Target, the acyl-CoA thioesterase of Xanthobacter tagetidis: MERAQDSAGAPEPGAPVSLDIKVRFSDLDASGHLNNANIVKYIEEARILYYKTVTGMAIPRDLDHWVLAEILVSYRAVGRFDDDIRITIKVPWIKRSSAGWAFTLTRLADGALIAEGSGVHVHVDQATGRGSAIPDRWRQAILDHEGIATGAPAG

Starting antibody Fv, with VH and VL each numbered sequentially: VH: QVQLVQSGGEVKKPGASVKVSCKASGYTFTSYDLSWVRQAPGQGLEWMGWIAVNSGTKNYEQKFQGRVTMTTDTSTGTAYMELRSLTSDDTAVYYCAREKAIVFGPPQEDDEQVWGQGTTVTVSS VL: DIQLTQSPDSLAVSLGERATINCKSSQSFKYDSPLANDLAWYQQKPGQPPKLLIYWVSKRYSGVPDRFSGSGSGTDFTLTISSLQAEDVAVYYCQQEFQAPDTFGGGTKVDIK

Folding the sequences together gives this model.
């Protein structure tokens, strides 16, 4: 996997977080196309980048607080060996213990939409494994970055 | 047998504070978030905030920022909501509620939202 | 914040007749995830806290009679009681949990005519 060579530095406030990944031979299925399962892995990498750059989470430690509850991927076009794919990810909504994710995967060479979709990530209390309120520091960072207006916590 | 039992009704003067208690039983207190909701006479329900019992994380509705404090005492299994600088507009029934902890599936009977019986707070001069 | 507007404020319905309650949100829910479209209906009888009837727009909670149904999408949601019973006299609230903070509709009082 290509590491954050193309994604260094904090994103501009309000800008979608993006990660560029080059499709490797090992990412292909038996038909020679980018494997649908690896598309899900690319989305996870983009989500990790979002956590690191927008919220300042300590990776991997803080990831234990989060579980994927749902992912919907619409596969629009095939990816091929050596394509450069841009994964763009944002958070359109946030609840007490969960946040919604939206993402697109585009081929840089021609702008083709490879895949798009959404998912739900749930904050859990490590001791119980049950959903619990997202800590204010992460909640506020996401709200500020995405431009979602709410009342400010008193702290 | 899950229960939330709230403190008794109170009459307060404008400018005073009120602290409502909510005693939990029949479940592991630290495993669930709690919320506070109020209902003024003849009005609908108004969400006030929530508290994550285990972490202490709190989120208050904007109109209550600076006037409300939500706390818990894990040794007694009791949650508290204190509302300061009371006005007649704060006359309401105040409820505590246990939030569901399974947030990505259908509600389960052992994880359903559970409400206290309500505490009437009357603010009059 | 998402505002929920219920209509009517009250209605009187004869026993065995249909009651229809509307809830309109200030924002459309754009995502096709049940976890994102968390619109619920509650029943509150006098002197009691609210009880859950419907979750995810249209799913009946355990133990809720078949006469209760929910429907809707986008900004417009409906609770229907197909054949009103005496025990259905209550105030009904819609609630959204799509975007924090949670918000409730203003309530609809249902009485027997």
């Amino acid at each position: 996997m290509e590491r954050a060579q193309d994604s260094a530095g904090a994103p501009e406030p309000g800008a979608p977080v993006s990660l560029d990944i080059k499709v490797r031979f090992s990412d292909l299925d038996a038909s020679g196309h980018l494997n649908n399962a690896n598309i899900v892995k690319y989305i996870e990498e983009a989500r990790i980048l979002y956590y690191k750059t927008v919220t300042g989470m300590a990776i991997p430690r803080d990831l234990d607080h989060w579980v994927l509850a749902e992912i919907l991927v619409s596969y629009r076009a095939v990816g091929r060996f050596d394509d450069d794919i841009r994964i763009t990810i944002k958070v359109p909504w946030i609840k007490r213990s969960s946040a919604g994710w939206a993402f697109t995967l585009t081929r840089l060479a021609d702008g083709a939409l490879i895949a798009e979709g959404s998912g739900v990530h749930v904050h859990v209390d490590q001791a119980t494994g049950r959903g619990s309120a997202i800590p204010d520091r992460w909640r506020q960072a996401i709200l500020d970055h995405e431009g979602i207006a709410t009342g400010a916590p008193a702290g | 047998q899950v229960q939330l039992v709230q403190s008794g009704g109170e009459v307060k003067k404008p400018g005073a504070s009120v602290k409502v208690s909510c005693k939990a039983s029949g479940y592991t207190f630290t495993s669930y978030d709690l919320s506070w909701v109020r209902q003024a006479p003849g009005q609908g329900l108004e969400w006030m905030g929530w508290i994550a019992v285990n972490s202490g994380t709190k989120n208050y509705e904007q109109k209550f920022q600076g006037r409300v404090t939500m706390t818990t005492d894990t040794s007694t299994g009791t949650a508290y909501m204190e509302l300061r600088s009371l006005t007649s507009d704060d006359t309401a029934v105040y409820y505590c509620a246990r939030e569901k902890a399974i947030v990505f599936g259908p509600p389960q009977e052992d994880d359903e939202q559970v409400w206290g019986q309500g505490t009437t707070v009357t603010v009059s001069s | 914040d998402i505002q929920l507007t219920q209509s009517p404020d009250s209605l009187a319905v004869s026993l065995g007749e249909r009651a229809t309650i509307n809830c309109k949100s200030s924002q459309s829910f754009k995502y096709d995830s049940p976890l994102a479209n968390d619109l619920a209906w509650y029943q509150q009888k006098p002197g009691q806290p609210p009880k859950l009837l419907i979750y995810w727009v249209s799913k009946r909670y355990s133990g809720v009679p078949d006469r209760f149904s929910g429907s809707g999408s986008g900004t417009d949601f409906t609770l229907t009681i197909s054949s009103l019973q005496a025990e259905d006299v209550a105030v009904y609230y819609c609630q959204q949990e799509f975007q924090a903070p949670d918000t409730f509709g203003g309530g609809t009082k249902v009485d027997i005519k």

All structures and binding outcomes described here were computed, not measured.

## Variant 1: CDR-H3 and CDR-L3

VH Glu99→Tyr/Phe104→His with VL Phe98→Gln/Gln99→Ile was predicted to be deleterious relative to the starting design. Neither antibody could be placed reliably on the target, so contacts offered no explanation. The starting design remained the running best.

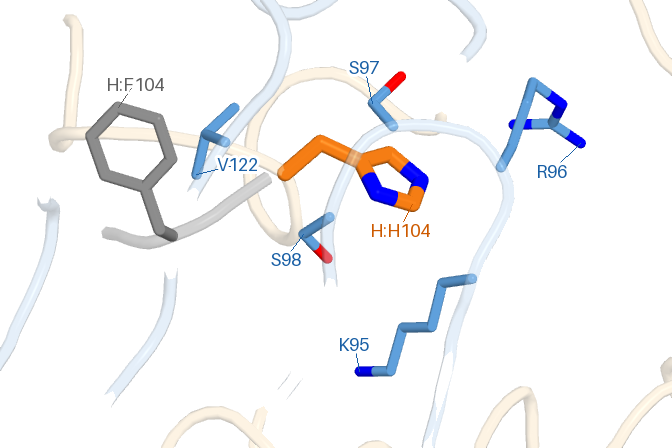
VH Phe104→His near target Arg96 and Val122, with the old binder overlaid on the new pose (old side chain gray, new orange, target blue). Throughout, dashed lines are the polar contacts of just the one model drawn; the text follows the consensus of the predictions, so the two can differ.

## Variant 2: CDR-H2, CDR-L1 and CDR-L3

With VH Val53→Pro and VL Phe29→Tyr/Asp38→Ser/Phe98→Tyr, the modelled interaction got weaker. The binding geometry was again too uncertain to interpret, and the substitutions were discarded.

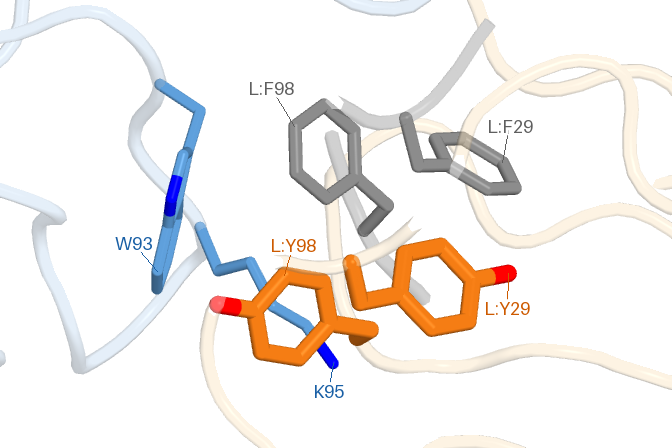
VL Phe29→Tyr/Phe98→Tyr beside target Trp93 and Lys95.

## Variant 3: Tyrosines in CDR-L3

VL Phe98→Tyr/Pro101→Tyr was predicted to be beneficial, and this variant became the running best. A defined binding geometry emerged, in which VL Tyr101 lay against target Gly151 and Ala152, while VL Tyr98 made no consistent contact. Such small residues leave backbone accessible to an aromatic ring, which may explain the gain, although the two substitutions were not separated.

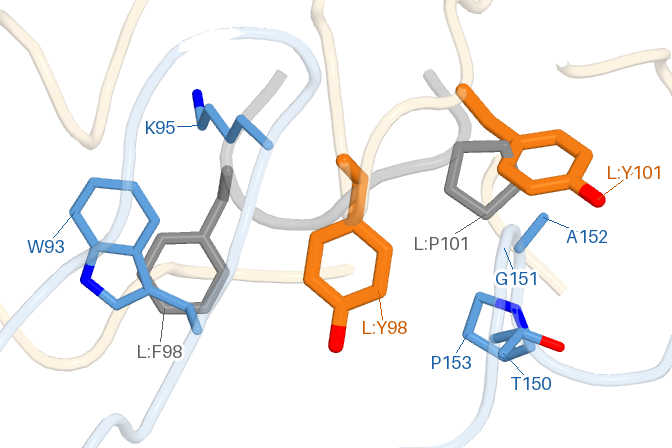
VL Phe98→Tyr/Pro101→Tyr with target Trp93, Lys95, Gly151 and Ala152.

## Variant 4: Larger side chains in CDR-L1

VL Ser33→Lys/Leu35→Phe was expected to hurt badly and was dropped. In the running best, VL Ser33 hydrogen-bonded to target Glu70, and VL Leu35 rested against target Glu70 and Val120. The variant had no reliable placement. Although lysine could in principle pair with glutamate, one or both larger side chains may not have fitted.

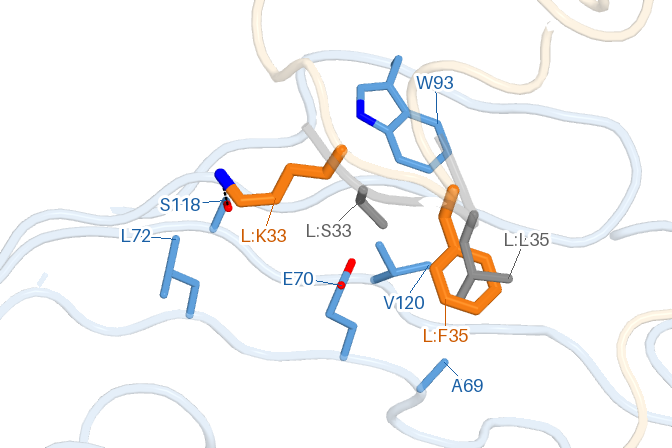
VL Ser33→Lys/Leu35→Phe near target Glu70 and Val120.

## Variant 5: Charges in VH

VH Thr57→Asp/Gln108→Arg made the modelled interaction much stronger, and both substitutions were carried forward. VH Asp57 kept threonine's contact with target Asp136 and added a hydrogen bond to its backbone. VH Arg108 reached target Thr128 and Arg130, where glutamine had made no lasting contact. Target Arg130 also exchanged a hydrogen bond with VH Tyr32 for one with the VH Phe104 backbone.

Both new side chains sat near like charges, so hydrogen bonding and packing seemed a likelier source of the gain than charge attraction.

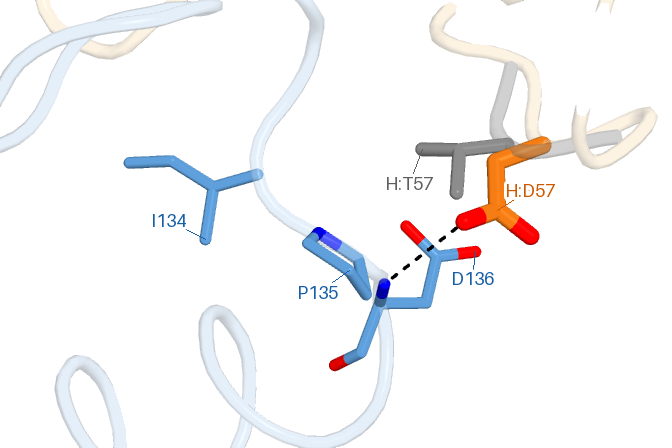
VH Thr57→Asp beside target Ile134, Pro135 and Asp136.

## Variant 6: Reversions with proline and tyrosine

VH Asp57→Thr/Ala101→Pro/Arg108→Gln with VL Gln99→Tyr was predicted to be deleterious and was not kept. The reversions removed the contacts just gained, while VH Pro101 touched target Arg130 as alanine had. VL Tyr99 hydrogen-bonded to the backbone of target Pro92 instead of Ile94 and packed more broadly. Backbone hydrogen bonds from CDR-H3 to target Arg96 and Arg130 disappeared. The reversions were plausible causes, but were not isolated.

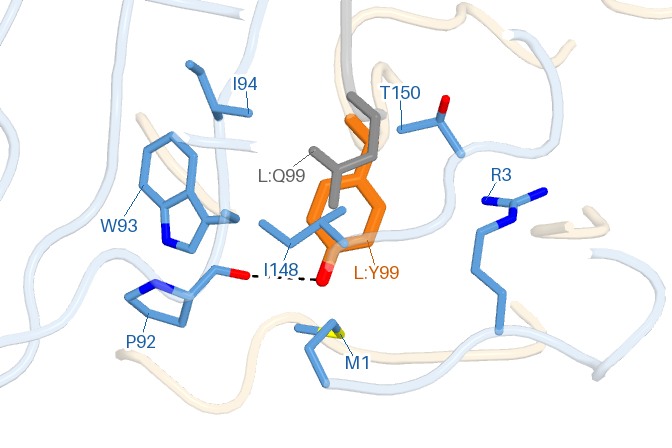
VL Gln99→Tyr among target Pro92, Trp93, Ile94, Ile148 and Thr150.

## Variant 7: CDR-H1 and CDR-L1

The modelled interaction became much weaker with VH Asp33→Asn and VL Phe29→Tyr, leaving the running best unchanged. VH Asp33 had formed a salt bridge with target Arg96 and a hydrogen bond to the target Ala133 backbone. Asparagine, similar in size but uncharged, only grazed that alanine, and target Arg96 paired instead with VL Glu97 and Asp102. Because VL Tyr29 preserved the packing against target Trp93 and Lys95, losing the aspartate was the likelier cause.

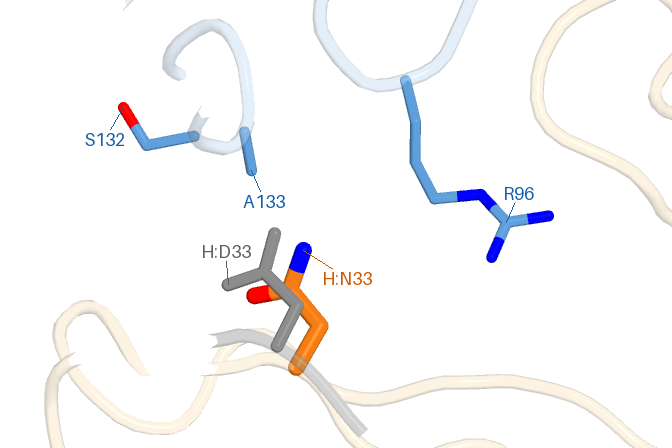
VH Asp33→Asn with target Arg96, Ser132 and Ala133.

## Variant 8: The VH loops and CDR-L3

VH Asp33→Glu/Asp57→Thr/Phe104→Leu with VL Tyr101→Leu was predicted to be strongly deleterious and was rejected. VH Glu33 retained the salt bridge, and VH Thr57 still bonded to the target Asp136 backbone. VH Leu104, however, lost phenylalanine's contact with target Val124 and its backbone hydrogen bonds to target Gly129 and Arg130. VL position 101 made only glancing contact before and after.

VH Trp50 also lost contact with target Arg139. The longer acid may have displaced its neighbors, but no single substitution could be blamed.

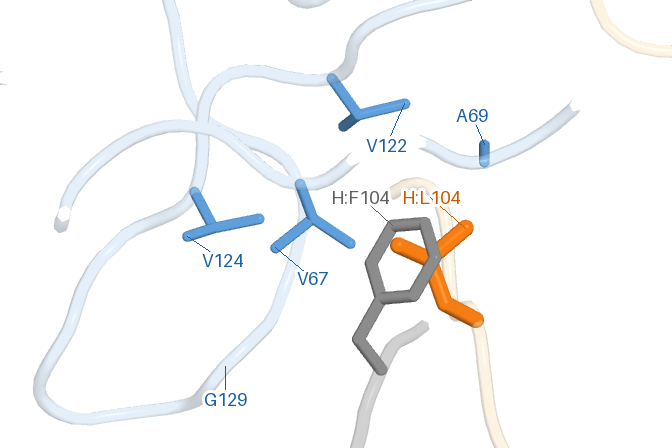
VH Phe104→Leu with target Val67, Ala69, Val122, Val124 and Gly129.

## Variant 9: Central CDR-H3 and CDR-L3

VH Ile102→Met/Val103→Glu/Phe104→Leu with VL Gln99→Leu was predicted to be neutral and was not adopted. VH Met102 gave up packing against target Val122 and a backbone hydrogen bond with target Gly131. VH Leu104 still covered target Val67, Ala69 and Val122, while VL Leu99 lost the bond to target Ile94 but stayed against Ile148. VH Glu103 left target Arg130 for a salt bridge with target Arg96 and a hydrogen bond to Ser97, which may have offset the losses.

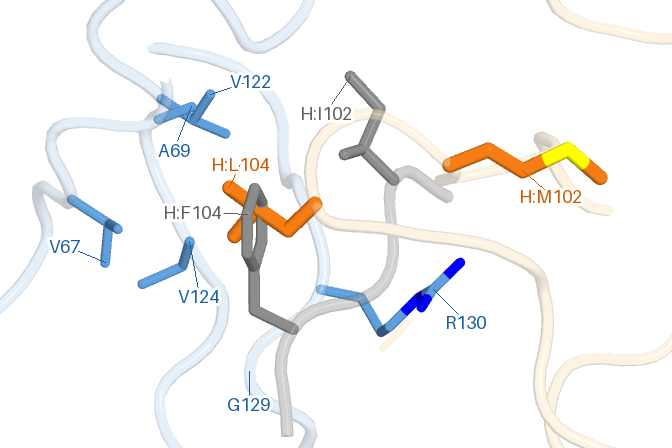
VH Ile102→Met/Phe104→Leu near target Val67, Val122 and Arg130, with the old binder overlaid on the new pose.

## Variant 10: Replacing two rings

VH Pro106→Leu with VL Phe29→Ala left the modelled interaction about the same, and the running best stood. VH position 106 bonded to target Arg130 through its backbone with either side chain. VL Ala29 lost the ring's contacts with target Trp93 and Lys95, but VL Tyr31 now met that tryptophan, perhaps compensating.

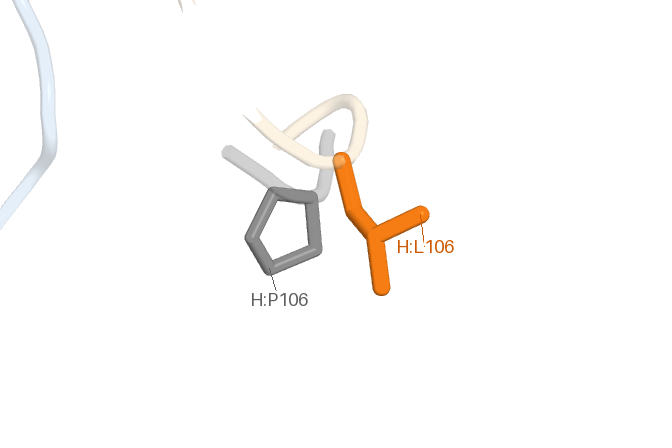
VH Pro106→Leu, with no target residue near enough to be drawn.

## Variant 11: Aromatic to polar

VH Trp50→Glu with VL Tyr31→Thr was expected to hurt severely and was discarded. VH Trp50 had spanned target Arg96, Ala133 and Arg139, whereas glutamate reached only Arg96. VL Tyr31 had lain against target Ala102, Gly117 and Ser118, whereas threonine merely brushed target Trp93. The antibody shifted and lost hydrogen bonds to target Arg130 and Ile94. One or both rings probably supplied a broad supporting surface that smaller polar groups could not replace.

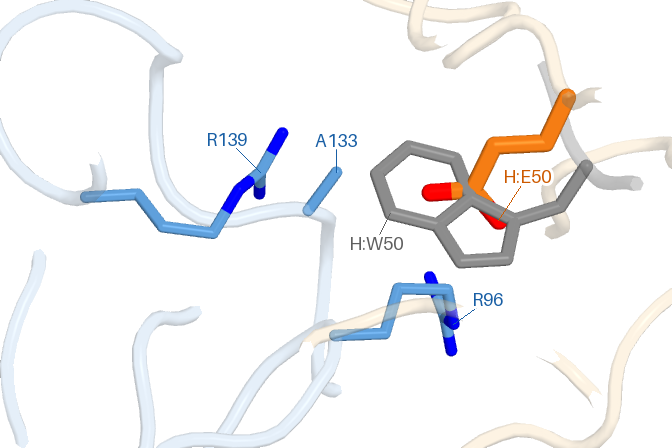
VH Trp50→Glu with target Arg96, Ala133 and Arg139.

## Variant 12: Redistributing charge

Combining VH Trp50→Glu/Glu99→Met with VL Ala100→Lys/Tyr101→Gln made the modelled interaction far weaker, so none was retained. The antibody no longer settled into a reliable position. The substitutions removed the VH Trp50 ring and the VH Glu99 carboxylate that had paired with target Arg96. They also put a positive charge where VL Ala100 had touched target Lys95. Lost packing and repulsion could both have contributed.

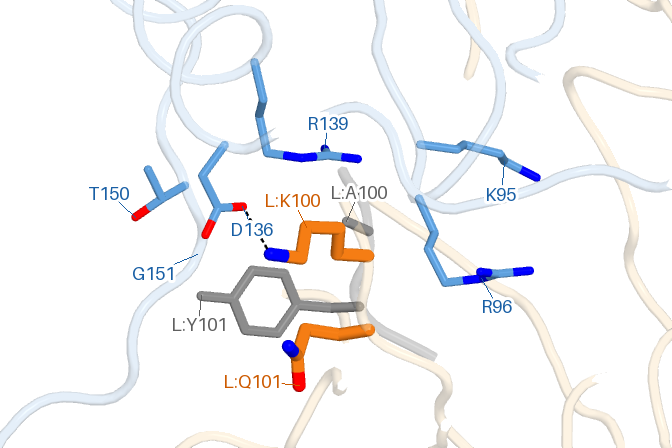
VL Ala100→Lys/Tyr101→Gln near target Lys95, Arg96, Thr150 and Gly151.

## Variant 13: CDR-H3, CDR-L1 and CDR-L2

VH Glu99→Tyr/Ala101→Pro with VL Phe29→Tyr/Tyr61→Glu was expected to help, and all four entered the running best. VH Tyr99 stayed against target Arg96 without glutamate's salt bridge, and VH Pro101 stayed against target Arg130. VL Tyr29 kept contact with target Trp93 but not Lys95, while VL position 61 had no consistent partner before or after.

Elsewhere, target Arg130 gained a salt bridge with VH Asp110, packing with VH Asp111 and a hydrogen bond with VH Tyr32. This rearrangement may have outweighed the loss of CDR-H3 backbone bonds to both target arginines, though which substitution drove it was unresolved.

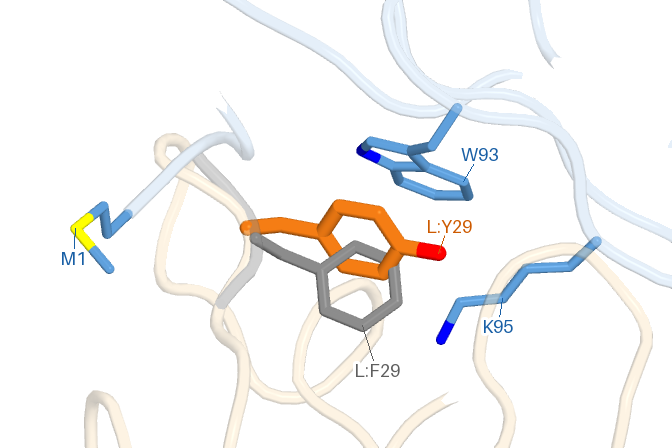
VL Phe29→Tyr beside target Trp93 and Lys95.

## Variant 14: CDR-H2 and CDR-L1

VH Asp57→Tyr with VL Ser28→Gly/Tyr31→Glu/Leu35→Ile was predicted to be deleterious and was set aside. VH Tyr57 lay against target Asp136 and Arg139 but lacked aspartate's hydrogen bond. VL Glu31 added a hydrogen bond to target Trp93, and VL Ile35 lost contact with target Glu70 while its backbone bonded to target Lys95. VL position 28 remained without a stable contact. The new bonds apparently did not repay the losses, and glycine may also have loosened the loop.

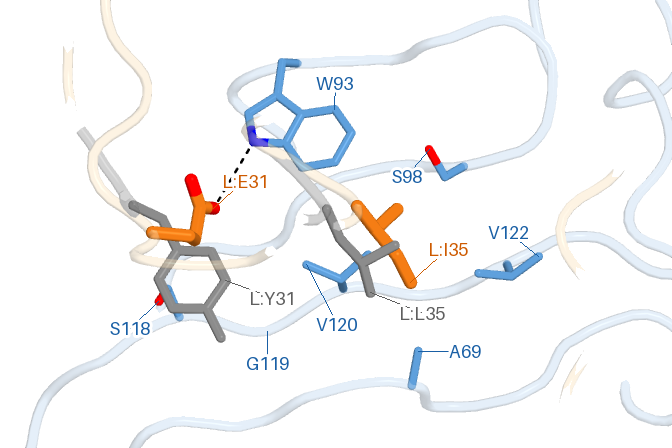
VL Tyr31→Glu/Leu35→Ile with target Trp93, Ser118 and Val120.

## Variant 15: Threonine and tryptophan

After VH Ile102→Thr and VL Glu97→Trp, the modelled interaction was much weaker, and neither was kept. VH Ile102 had packed against target Val122 and paired backbone to backbone with target Gly131. VL Glu97 had hydrogen-bonded to target Lys95 and the Arg96 backbone. The variant could not be positioned reliably. Threonine may have offered too little nonpolar surface, or tryptophan may have crowded a polar site.

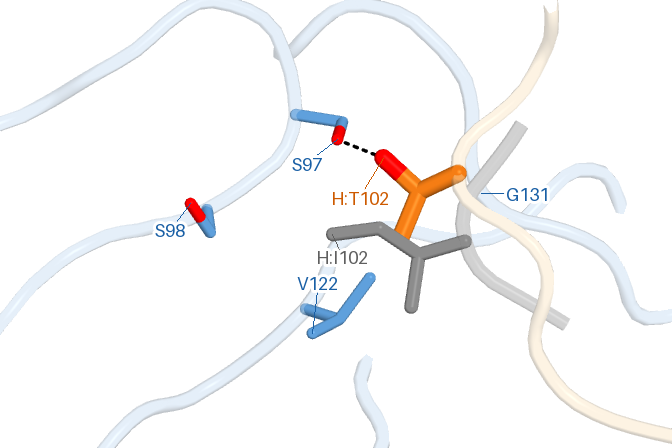
VH Ile102→Thr near target Val122 and Gly131.

## What the target wants from a binder

Variant 13 was the best overall, with a confidently modelled interface and a far stronger predicted interaction than the start. It carried VH Thr57→Asp/Glu99→Tyr/Ala101→Pro/Gln108→Arg and VL Phe29→Tyr/Tyr61→Glu/Phe98→Tyr/Pro101→Tyr.

Final design: VH: QVQLVQSGGEVKKPGASVKVSCKASGYTFTSYDLSWVRQAPGQGLEWMGWIAVNSGDKNYEQKFQGRVTMTTDTSTGTAYMELRSLTSDDTAVYYCARYKPIVFGPPREDDEQVWGQGTTVTVSS VL: DIQLTQSPDSLAVSLGERATINCKSSQSYKYDSPLANDLAWYQQKPGQPPKLLIYWVSKRESGVPDRFSGSGSGTDFTLTISSLQAEDVAVYYCQQEYQAYDTFGGGTKVDIK

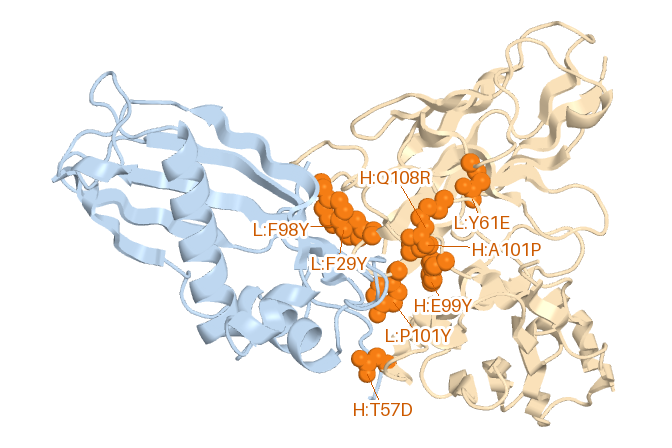
The final complex, with the target pale blue, the binder pale orange and side chains that differ from the start as orange spheres.

The predictions favored acids facing the target's basic residues: VH Asp33 at Arg96, VH Asp110 and Asp111 at Arg130, and VL Asp38 at Lys95. They favored nonpolar side chains at VH 102, VH 104 and VL 35 over the target strands bearing Val67, Ala69, Val120 and Val122, along with aromatic rings at VH 50, VL 31 and VL 101. Polar VH Asp57, VL Glu97 and VL Gln99 bonded to exposed target backbone.

Because substitutions came in groups, these preferences remained inferences. The predictions argued against replacing VH Asp33, even conservatively, or VH Trp50, against adding bulk at VL 33, 35 or 97, and against a positive charge at VL 100. They were more forgiving at VH 106 and VL 29, where the backbone or a neighboring ring could maintain the contact.